# Redesigning a minibinder against a GAF domain-containing protein

The target was a GAF domain-containing protein from Sphaerotilaceae.

Target sequence: MLTPPVLNDEIERLESLRNLLILDSPQEQRFDWLVRYAAEQFDMPIAAFSLIDDRRQWFKAKIGLEVNETPRDISFCGHAIANDEIFIVEDALDDERFFDNPLVTEGLKIRFYAGAAVKSPDGKRIGVLCVIDTKPRKLSSLQLQILNALRDLAASDFQTQPSAEG

Starting binder sequence: MSEKDRKVFKKLMKLVNEEIKEFEENGDEDLEERVEKFEEKIKEIAKEMDDEDAEEFFYYIALMVMILVLLGIEEKREKKKQ

Computed backbone of the complex, before any changes:
Amino acid sequence: MLTPPVLNDEIERLESLRNLLILDSPQEQRFDWLVRYAAEQFDMPIAAFSLIDDRRQWFKAKIGLEVNETPRDISFCGHAIANDEIFIVEDALDDERFFDNPLVTEGLKIRFYAGAAVKSPDGKRIGVLCVIDTKPRKLSSLQLQILNALRDLAASDFQTQPSAEG
Amino acid sequence: MSEKDRKVFKKLMKLVNEEIKEFEENGDEDLEERVEKFEEKIKEIAKEMDDEDAEEFFYYIALMVMILVLLGIEEKREKKKQ
Repeated sequence: MLTPPVLNDEIERLESLRNLLILDSPQEQRFDWLVRYAAEQFDMPIAAFSLIDDRRQWFKAKIGLEVNETPRDISFCGHAIANDEIFIVEDALDDERFFDNPLVTEGLKIRFYAGAAVKSPDGKRIGVLCVIDTKPRKLSSLQLQILNALRDLAASDFQTQPSAEG
Repeated sequence: MSEKDRKVFKKLMKLVNEEIKEFEENGDEDLEERVEKFEEKIKEIAKEMDDEDAEEFFYYIALMVMILVLLGIEEKREKKKQ
């Protein structure tokens, strides 16, 4: 099992994430509905907007997941934040990085993953909008453009609703 | 979200996907004019929702997904011409 990389700018990335004051915050309808749009758009049983903290991925919004977080070390989203390009695993059982990952061999039994990194206003990749299936899948170029659009809309919510301090 | 509003949401999403496919396959049309005509369709369907917050949200998301994807398609076409 390959663990996610620690990014070169990890200290600054974590500072940016924590300044959003979004970790462990209540559920918000805007993110819940965005994640639902993603799940329905791709006809996948699992979708999430995850935030990648120091040692955990925490789900701001989710469909098809019973837990609110997992360790970062086993996450697919931990790999997705390394680059701007959509991170895709078409069949996790055929992937040297993931075939023995607990999320693949047990529990969820993930086969397909696609995740688009969400940037904070500072430009740091603090989270991921992702869709997940228990069957292998391929996404067309058009489907990838739709996922990118949804990721951009998730990011825009940080820029249009600044925290008000009393 | 109500069962009725969920059905309206799926109707909106299906319409967005169909328009994007048509533009990708037949994309010589005026992007601005296509977006304006499509916006009218989305607005009428979104009005079928009972929840006013859902109406506003899914109208916005459907429209923005369409716009962002169509702009991306046009950008790729311009790069191929260069």

Every structure and binding effect described here was predicted by computation, not measured in a laboratory.

## F to Y at position 58

The first candidate tried F to Y at position 58, and the predicted call was enhanced binding. Both rings, on the binder's third helix, rested against target W33 and Y37, so the added hydroxyl came without sacrificing aromatic packing. Nearby, binder I61 picked up target W33 and L34, which may have helped, although some first-helix contacts faded. This became the working design.

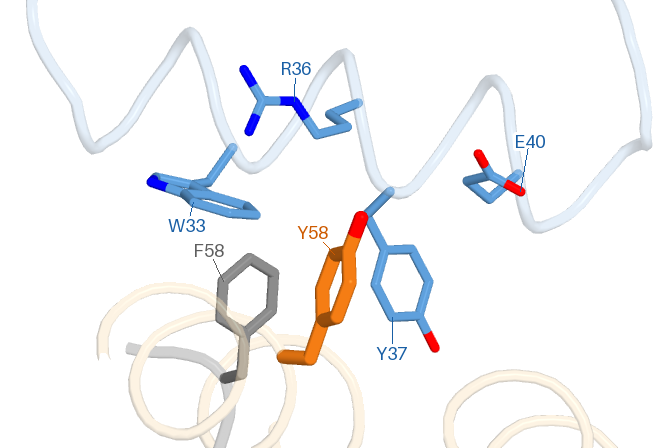
F to Y at position 58 beside target W33, R36, Y37 and E40, with the old side chain gray, the new one orange and target residues blue. These views use one predicted model apiece and draw its polar contacts as dashes; a bond that most other predictions lack is treated as absent in the text.

## M to V at position 13, K to R at position 21

With both replacements, expected affinity decreased. On the first helix, V13 kept methionine's contacts with target E40 and Q41 and added Y37, while R21 lost lysine's faint touch on target L142. Binder R6 also lost its salt bridge to target E40. Neither replacement could be blamed individually, and the pair was dropped.

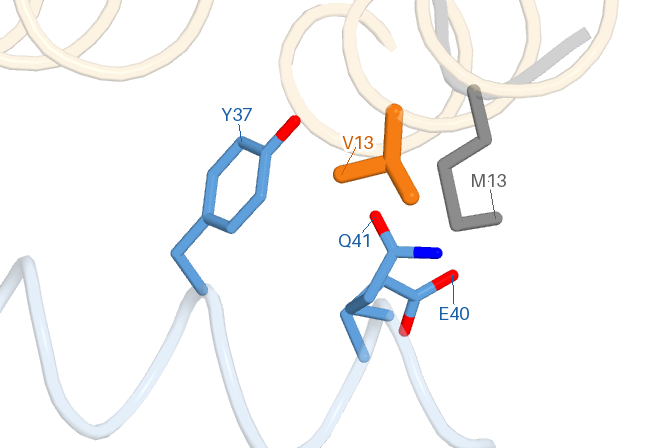
M to V at position 13, with target Y37, E40 and Q41.

## F to I at position 9, I to F at position 20

This variant's predicted affinity fell below the working design's. Binder F9 had lain against target Y37 and E40, but I9 reached only E40. Farther along the first helix, F20 added target I146 to the existing L142 contact. Losing Y37 at position 9 was a plausible cost, though the larger residue at 20 could also have mattered. Neither was kept.

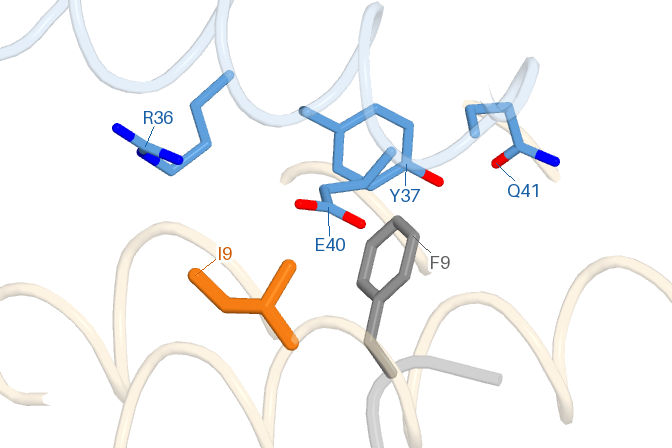
F to I at position 9, with target R36, Y37, E40 and Q41.

## G to V at position 72

Next came G to V at position 72, predicted to do essentially nothing to binding. Neither residue made steady contact with the target from this part of the third helix, so the extra hydrophobic surface apparently had no partner. Glycine stayed.

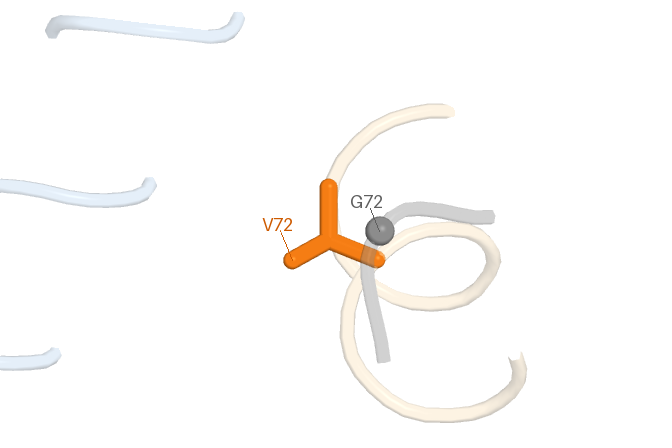
G to V at position 72, with no target residue close enough to draw.

## F to Y at position 57

With tyrosine at position 57, modelled affinity stayed put. The third-helix phenylalanine had touched target Q29 and W33, and tyrosine kept both while adding R30. The extra contact brought no clear benefit, and the working design was unchanged.

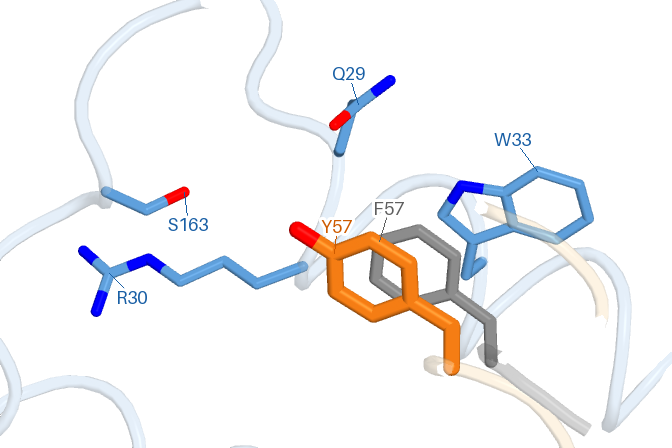
F to Y at position 57, with target Q29, R30 and W33.

## K to R at position 21, L to N at position 68

This candidate's computed affinity dropped far below the working design's. R21 again made no steady contact. Binder L68 had covered target A149 and L153, whereas N68 reached only A149. A polar amide is a poor partner for such nonpolar side chains, making it the likelier culprit, though it was never tried alone. Both replacements were discarded.

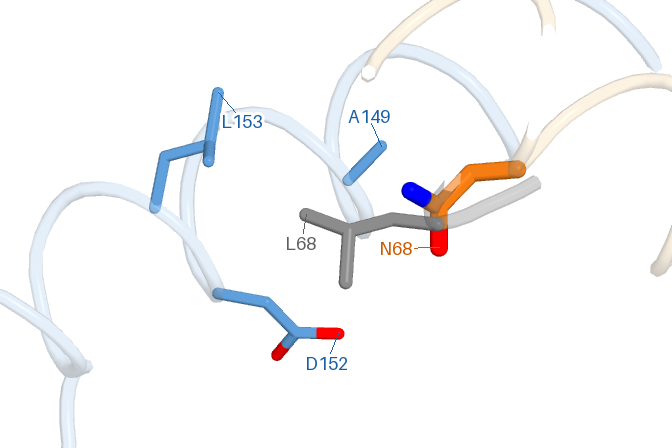
L to N at position 68, with target A149, D152 and L153.

## N to Y at position 17

For N to Y at position 17, the prediction was a large reduction in binding. Old and new residues both lay against target L142, so the contacts did not explain the result. The ring may have been too bulky for this first-helix site. Asparagine remained.

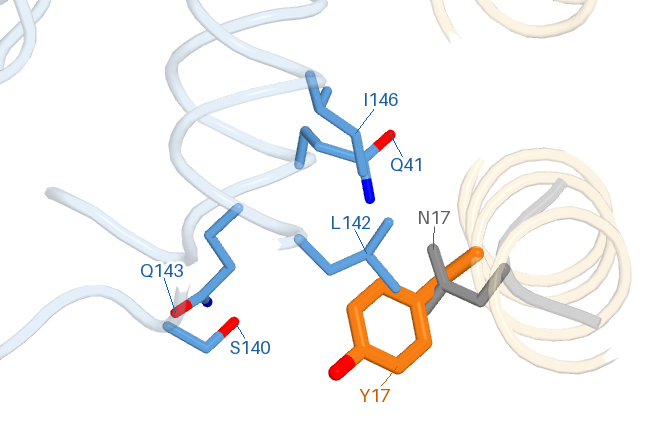
N to Y at position 17, with target Q41, L142 and I146.

## V to Y at position 65

Given tyrosine at position 65, affinity was expected to fall sharply. Binder V65 had nestled against target I146 and L150, a good hydrophobic match for its compact side chain. The variant could not be placed on the target with confidence, suggesting that there was no room for the ring. Valine was retained.

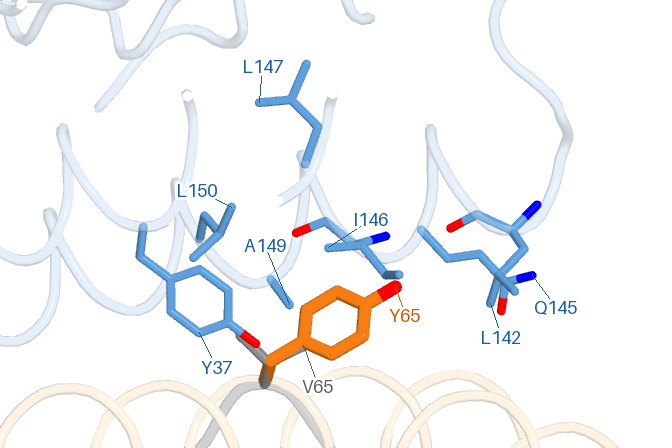
V to Y at position 65, laid onto the earlier design's pose, with target Y37, I146, A149 and L150.

## I to F at position 61, A to W at position 62

This double variant had much lower predicted affinity than the working design. Binder I61 had sat among target W33, L34, Y37 and L153, with A62 just grazing Y37. After the replacements, the binder took a different pose, and neither new ring held a steady target contact. The combined bulk probably disrupted the fit, and the pair was set aside.

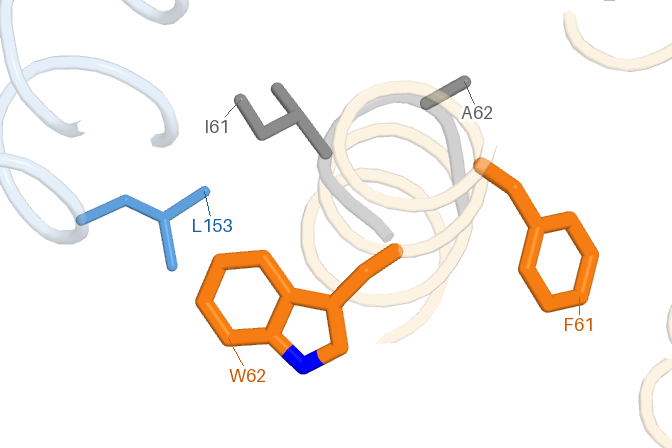
I to F at position 61 and A to W at position 62, with the old binder laid onto the new pose and target L153 drawn.

## I to A at position 61

Another candidate tried I to A at position 61, with reduced binding as the predicted call. Alanine kept target Y37 but no longer reached W33, L34 or L153. Its lone methyl group likely left this hydrophobic hollow underfilled, so isoleucine stayed.

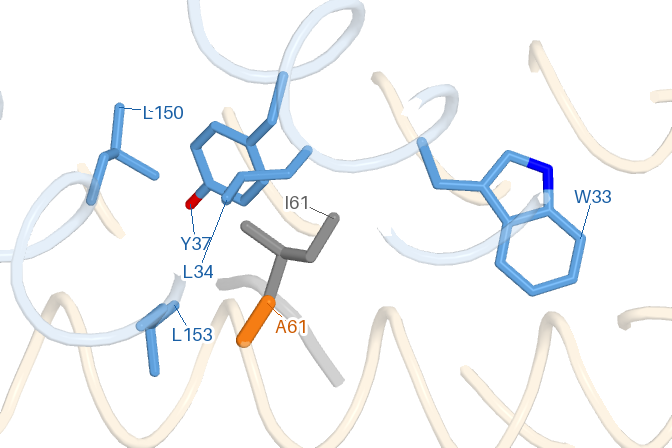
I to A at position 61, with target W33, L34, Y37 and L153.

## M to I at position 13, A to M at position 54

With these replacements, expected affinity increased. I13 preserved the contacts with target E40 and Q41 and added Y37. On the third helix, M54 met target W33 as alanine had, but offered a longer, flexible side chain to lay against the ring. Valine at 13 had also reached Y37 in a weaker-ranked candidate, so that contact alone was no explanation. The credit could not be divided, and both entered the working design.

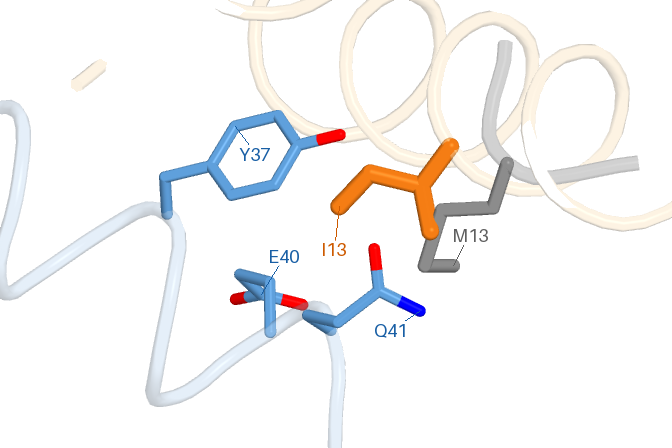
M to I at position 13, with target Y37, E40 and Q41.

## F to L at position 9

The leucine variant rose above the working design in predicted affinity. L9 touched the same target residues as F9, namely R36, Y37 and E40, while binder R6 added packing against E40 to its salt bridge. Leucine may have fitted more comfortably than the ring while keeping the reach to Y37 that isoleucine had lacked. It was carried forward.

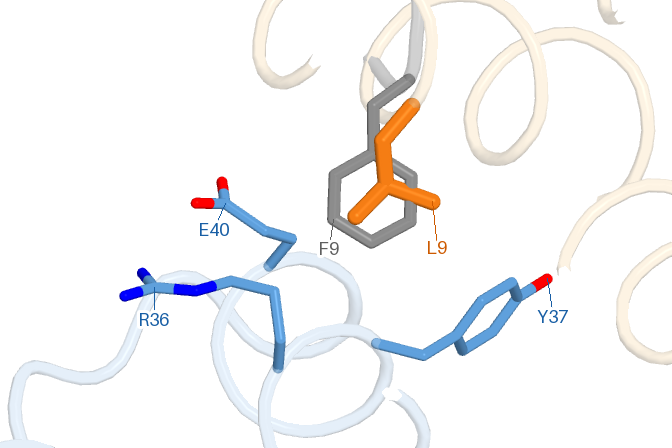
F to L at position 9, with target R36, Y37 and E40.

## V to Y at position 69

For V to Y at position 69, the computed verdict was weaker binding. Binder V69 had rested on target Q145 and I146, but tyrosine left both for L142, and binder I20 lost I146 too. Despite new contacts elsewhere, the larger residue seemed to unsettle this end of the interface. Valine was kept.

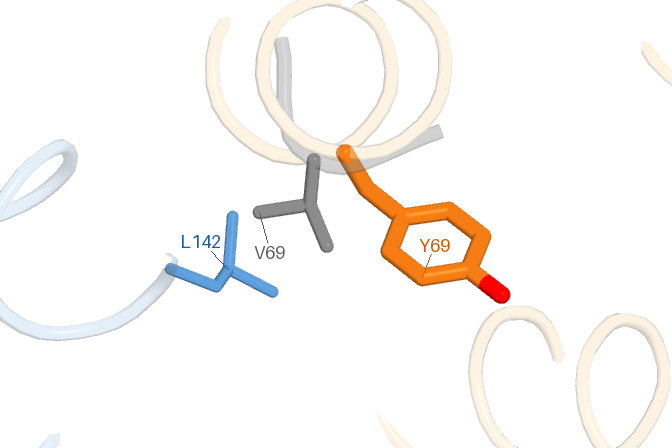
V to Y at position 69, with the old binder laid onto the new pose and target L142 drawn.

## I to L at position 61

With leucine at position 61, affinity was predicted to hold steady. Both isomers contacted target L34, Y37 and L153, suggesting that hydrophobic volume mattered more here than the position of the branch. The working design kept isoleucine.

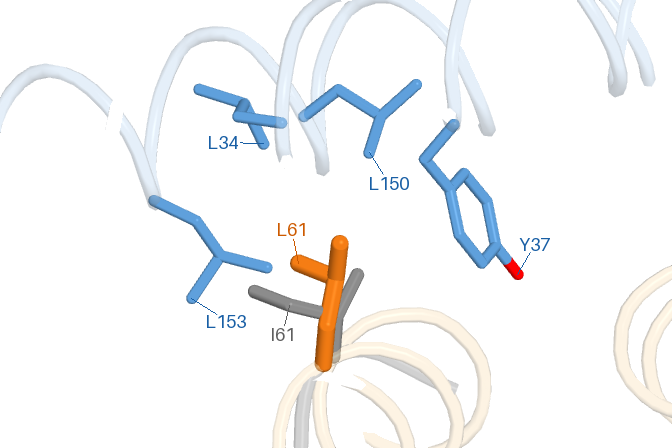
I to L at position 61, with target L34, Y37, L150 and L153.

## I to V at position 13, I to R at position 20

This variant fell far short of the working design in modelled affinity. V13 retained target Y37, E40 and Q41. Binder I20 had covered target L142 and I146, whereas R20 merely brushed L142, and the salt bridge from binder R6 to target E40 gave way to one from K10. A charge facing a hydrophobic patch was a likely cost, but V13 had now appeared in two unfavorable pairs and may have contributed. Neither was adopted.

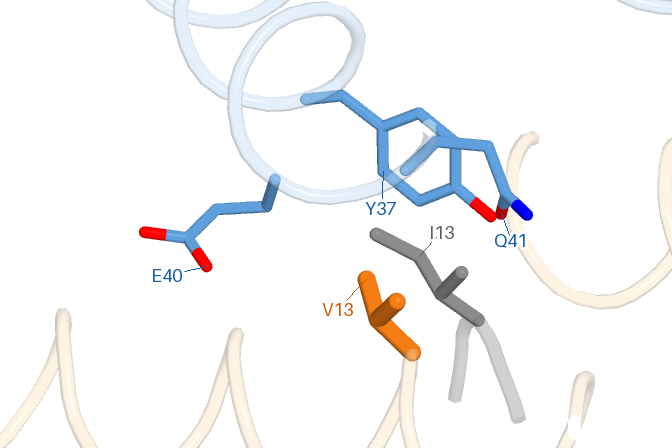
I to V at position 13, with target Y37, E40 and Q41.

## I to L at position 20, F to Y at position 57

Together, these replacements drew a prediction of little change in binding. L20 preserved the hydrophobic contacts with target L142 and I146. Y57 kept phenylalanine's packing on target R30, W33 and L34 and added a hydrogen bond to the R30 backbone. With no net gain, the working design stood.

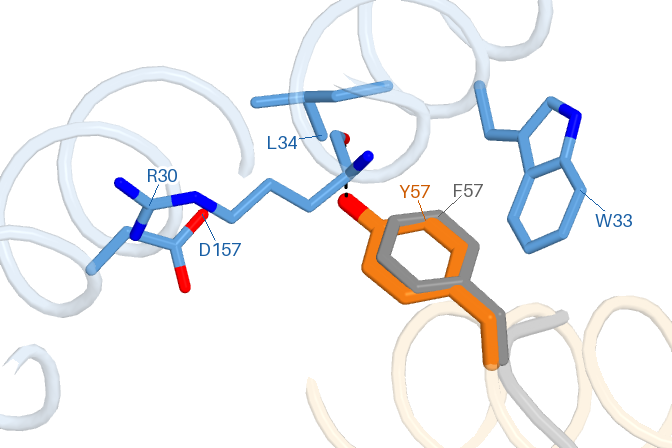
F to Y at position 57, with target R30, W33, L34 and D157.

## R to L at position 6, F to Y at position 57

With this pair, expected affinity stayed about level. L6 still touched target E40 but gave up both arginine's salt bridge to it and the like-charge encounter with target R36, effects that may have cancelled. Y57 again bonded to the target's R30 backbone, though it lost L34. Neither replacement was retained.

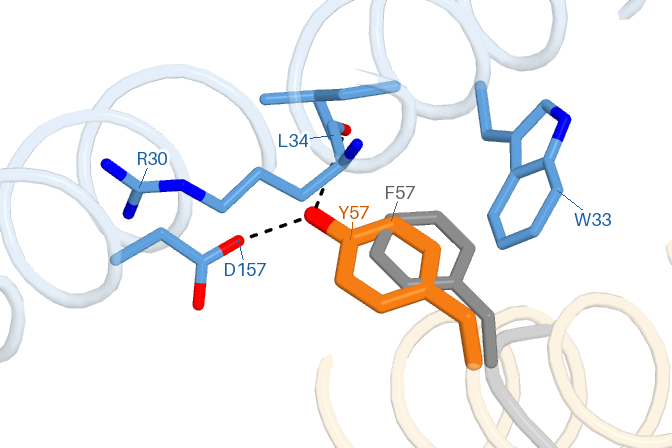
F to Y at position 57, with target R30, W33, L34 and D157.

## F to Y at position 57, on its own

Tried alone on the updated working design, Y57 matched it in predicted affinity. It kept target R30, W33 and L34 and formed the R30 backbone hydrogen bond. Such a bond can simply replace one made to water, which might explain the lack of benefit. Phenylalanine stayed.

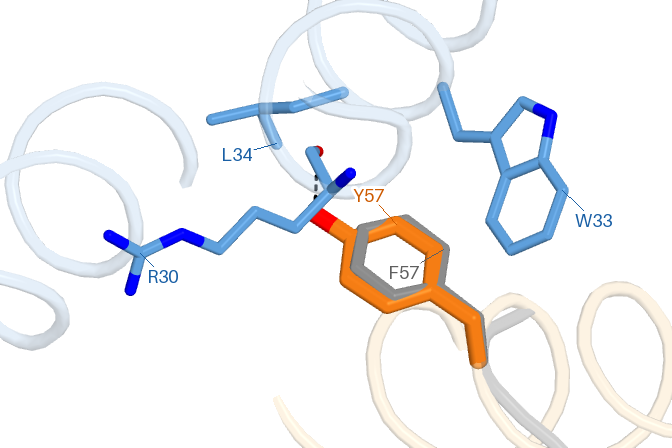
F to Y at position 57, with target R30, W33 and L34.

## The final design

The best design carried F to L at position 9, M to I at 13, A to M at 54 and F to Y at 58. Its predicted binding was far better than the starting binder's, with a confidently modelled interface in which binder Y58 also hydrogen-bonded to the backbone of target W33.

Final binder sequence: MSEKDRKVLKKLIKLVNEEIKEFEENGDEDLEERVEKFEEKIKEIAKEMDDEDMEEFYYYIALMVMILVLLGIEEKREKKKQ

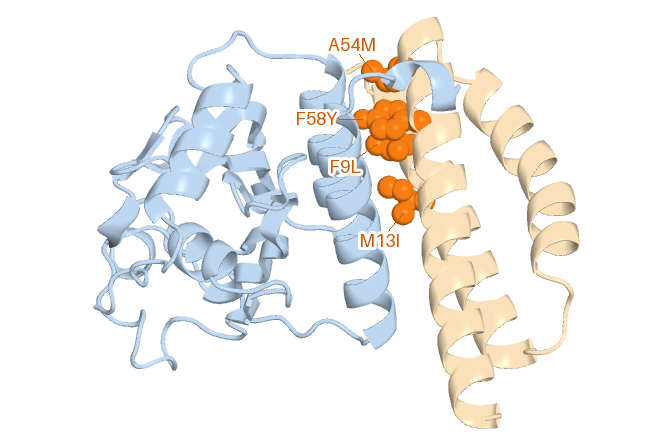
The final complex, with the target pale blue, the binder pale orange and side chains that differ from the start shown as orange spheres.

## What this target wants

The predictions favored a close hydrophobic fit from the binder's first and third helices. On the third, that meant tyrosine at 58 against target W33 and Y37, either phenylalanine or tyrosine at 57, and isoleucine or leucine at 61 against target L34, Y37 and L153. Compact valines at 65 and 69, with leucine at 68, suited the target surface from Q145 to L153.

On the first helix, the predictions favored leucine at 9 near target Y37 and E40, asparagine at 17, which hydrogen-bonded to target Q41 in the final model, and isoleucine or leucine at 20 against target L142 and I146. Isoleucine at 13 and methionine at 54 were supported only as a pair.

They argued against tyrosine at 17, 65 or 69, alanine at 61, and paired large rings at 61 and 62. More tentatively, since these came with other replacements, they disfavored valine at 13 and polar or charged residues at 20 and 68. Overall, the modelled gains came from modest adjustments at positions that already touched the target.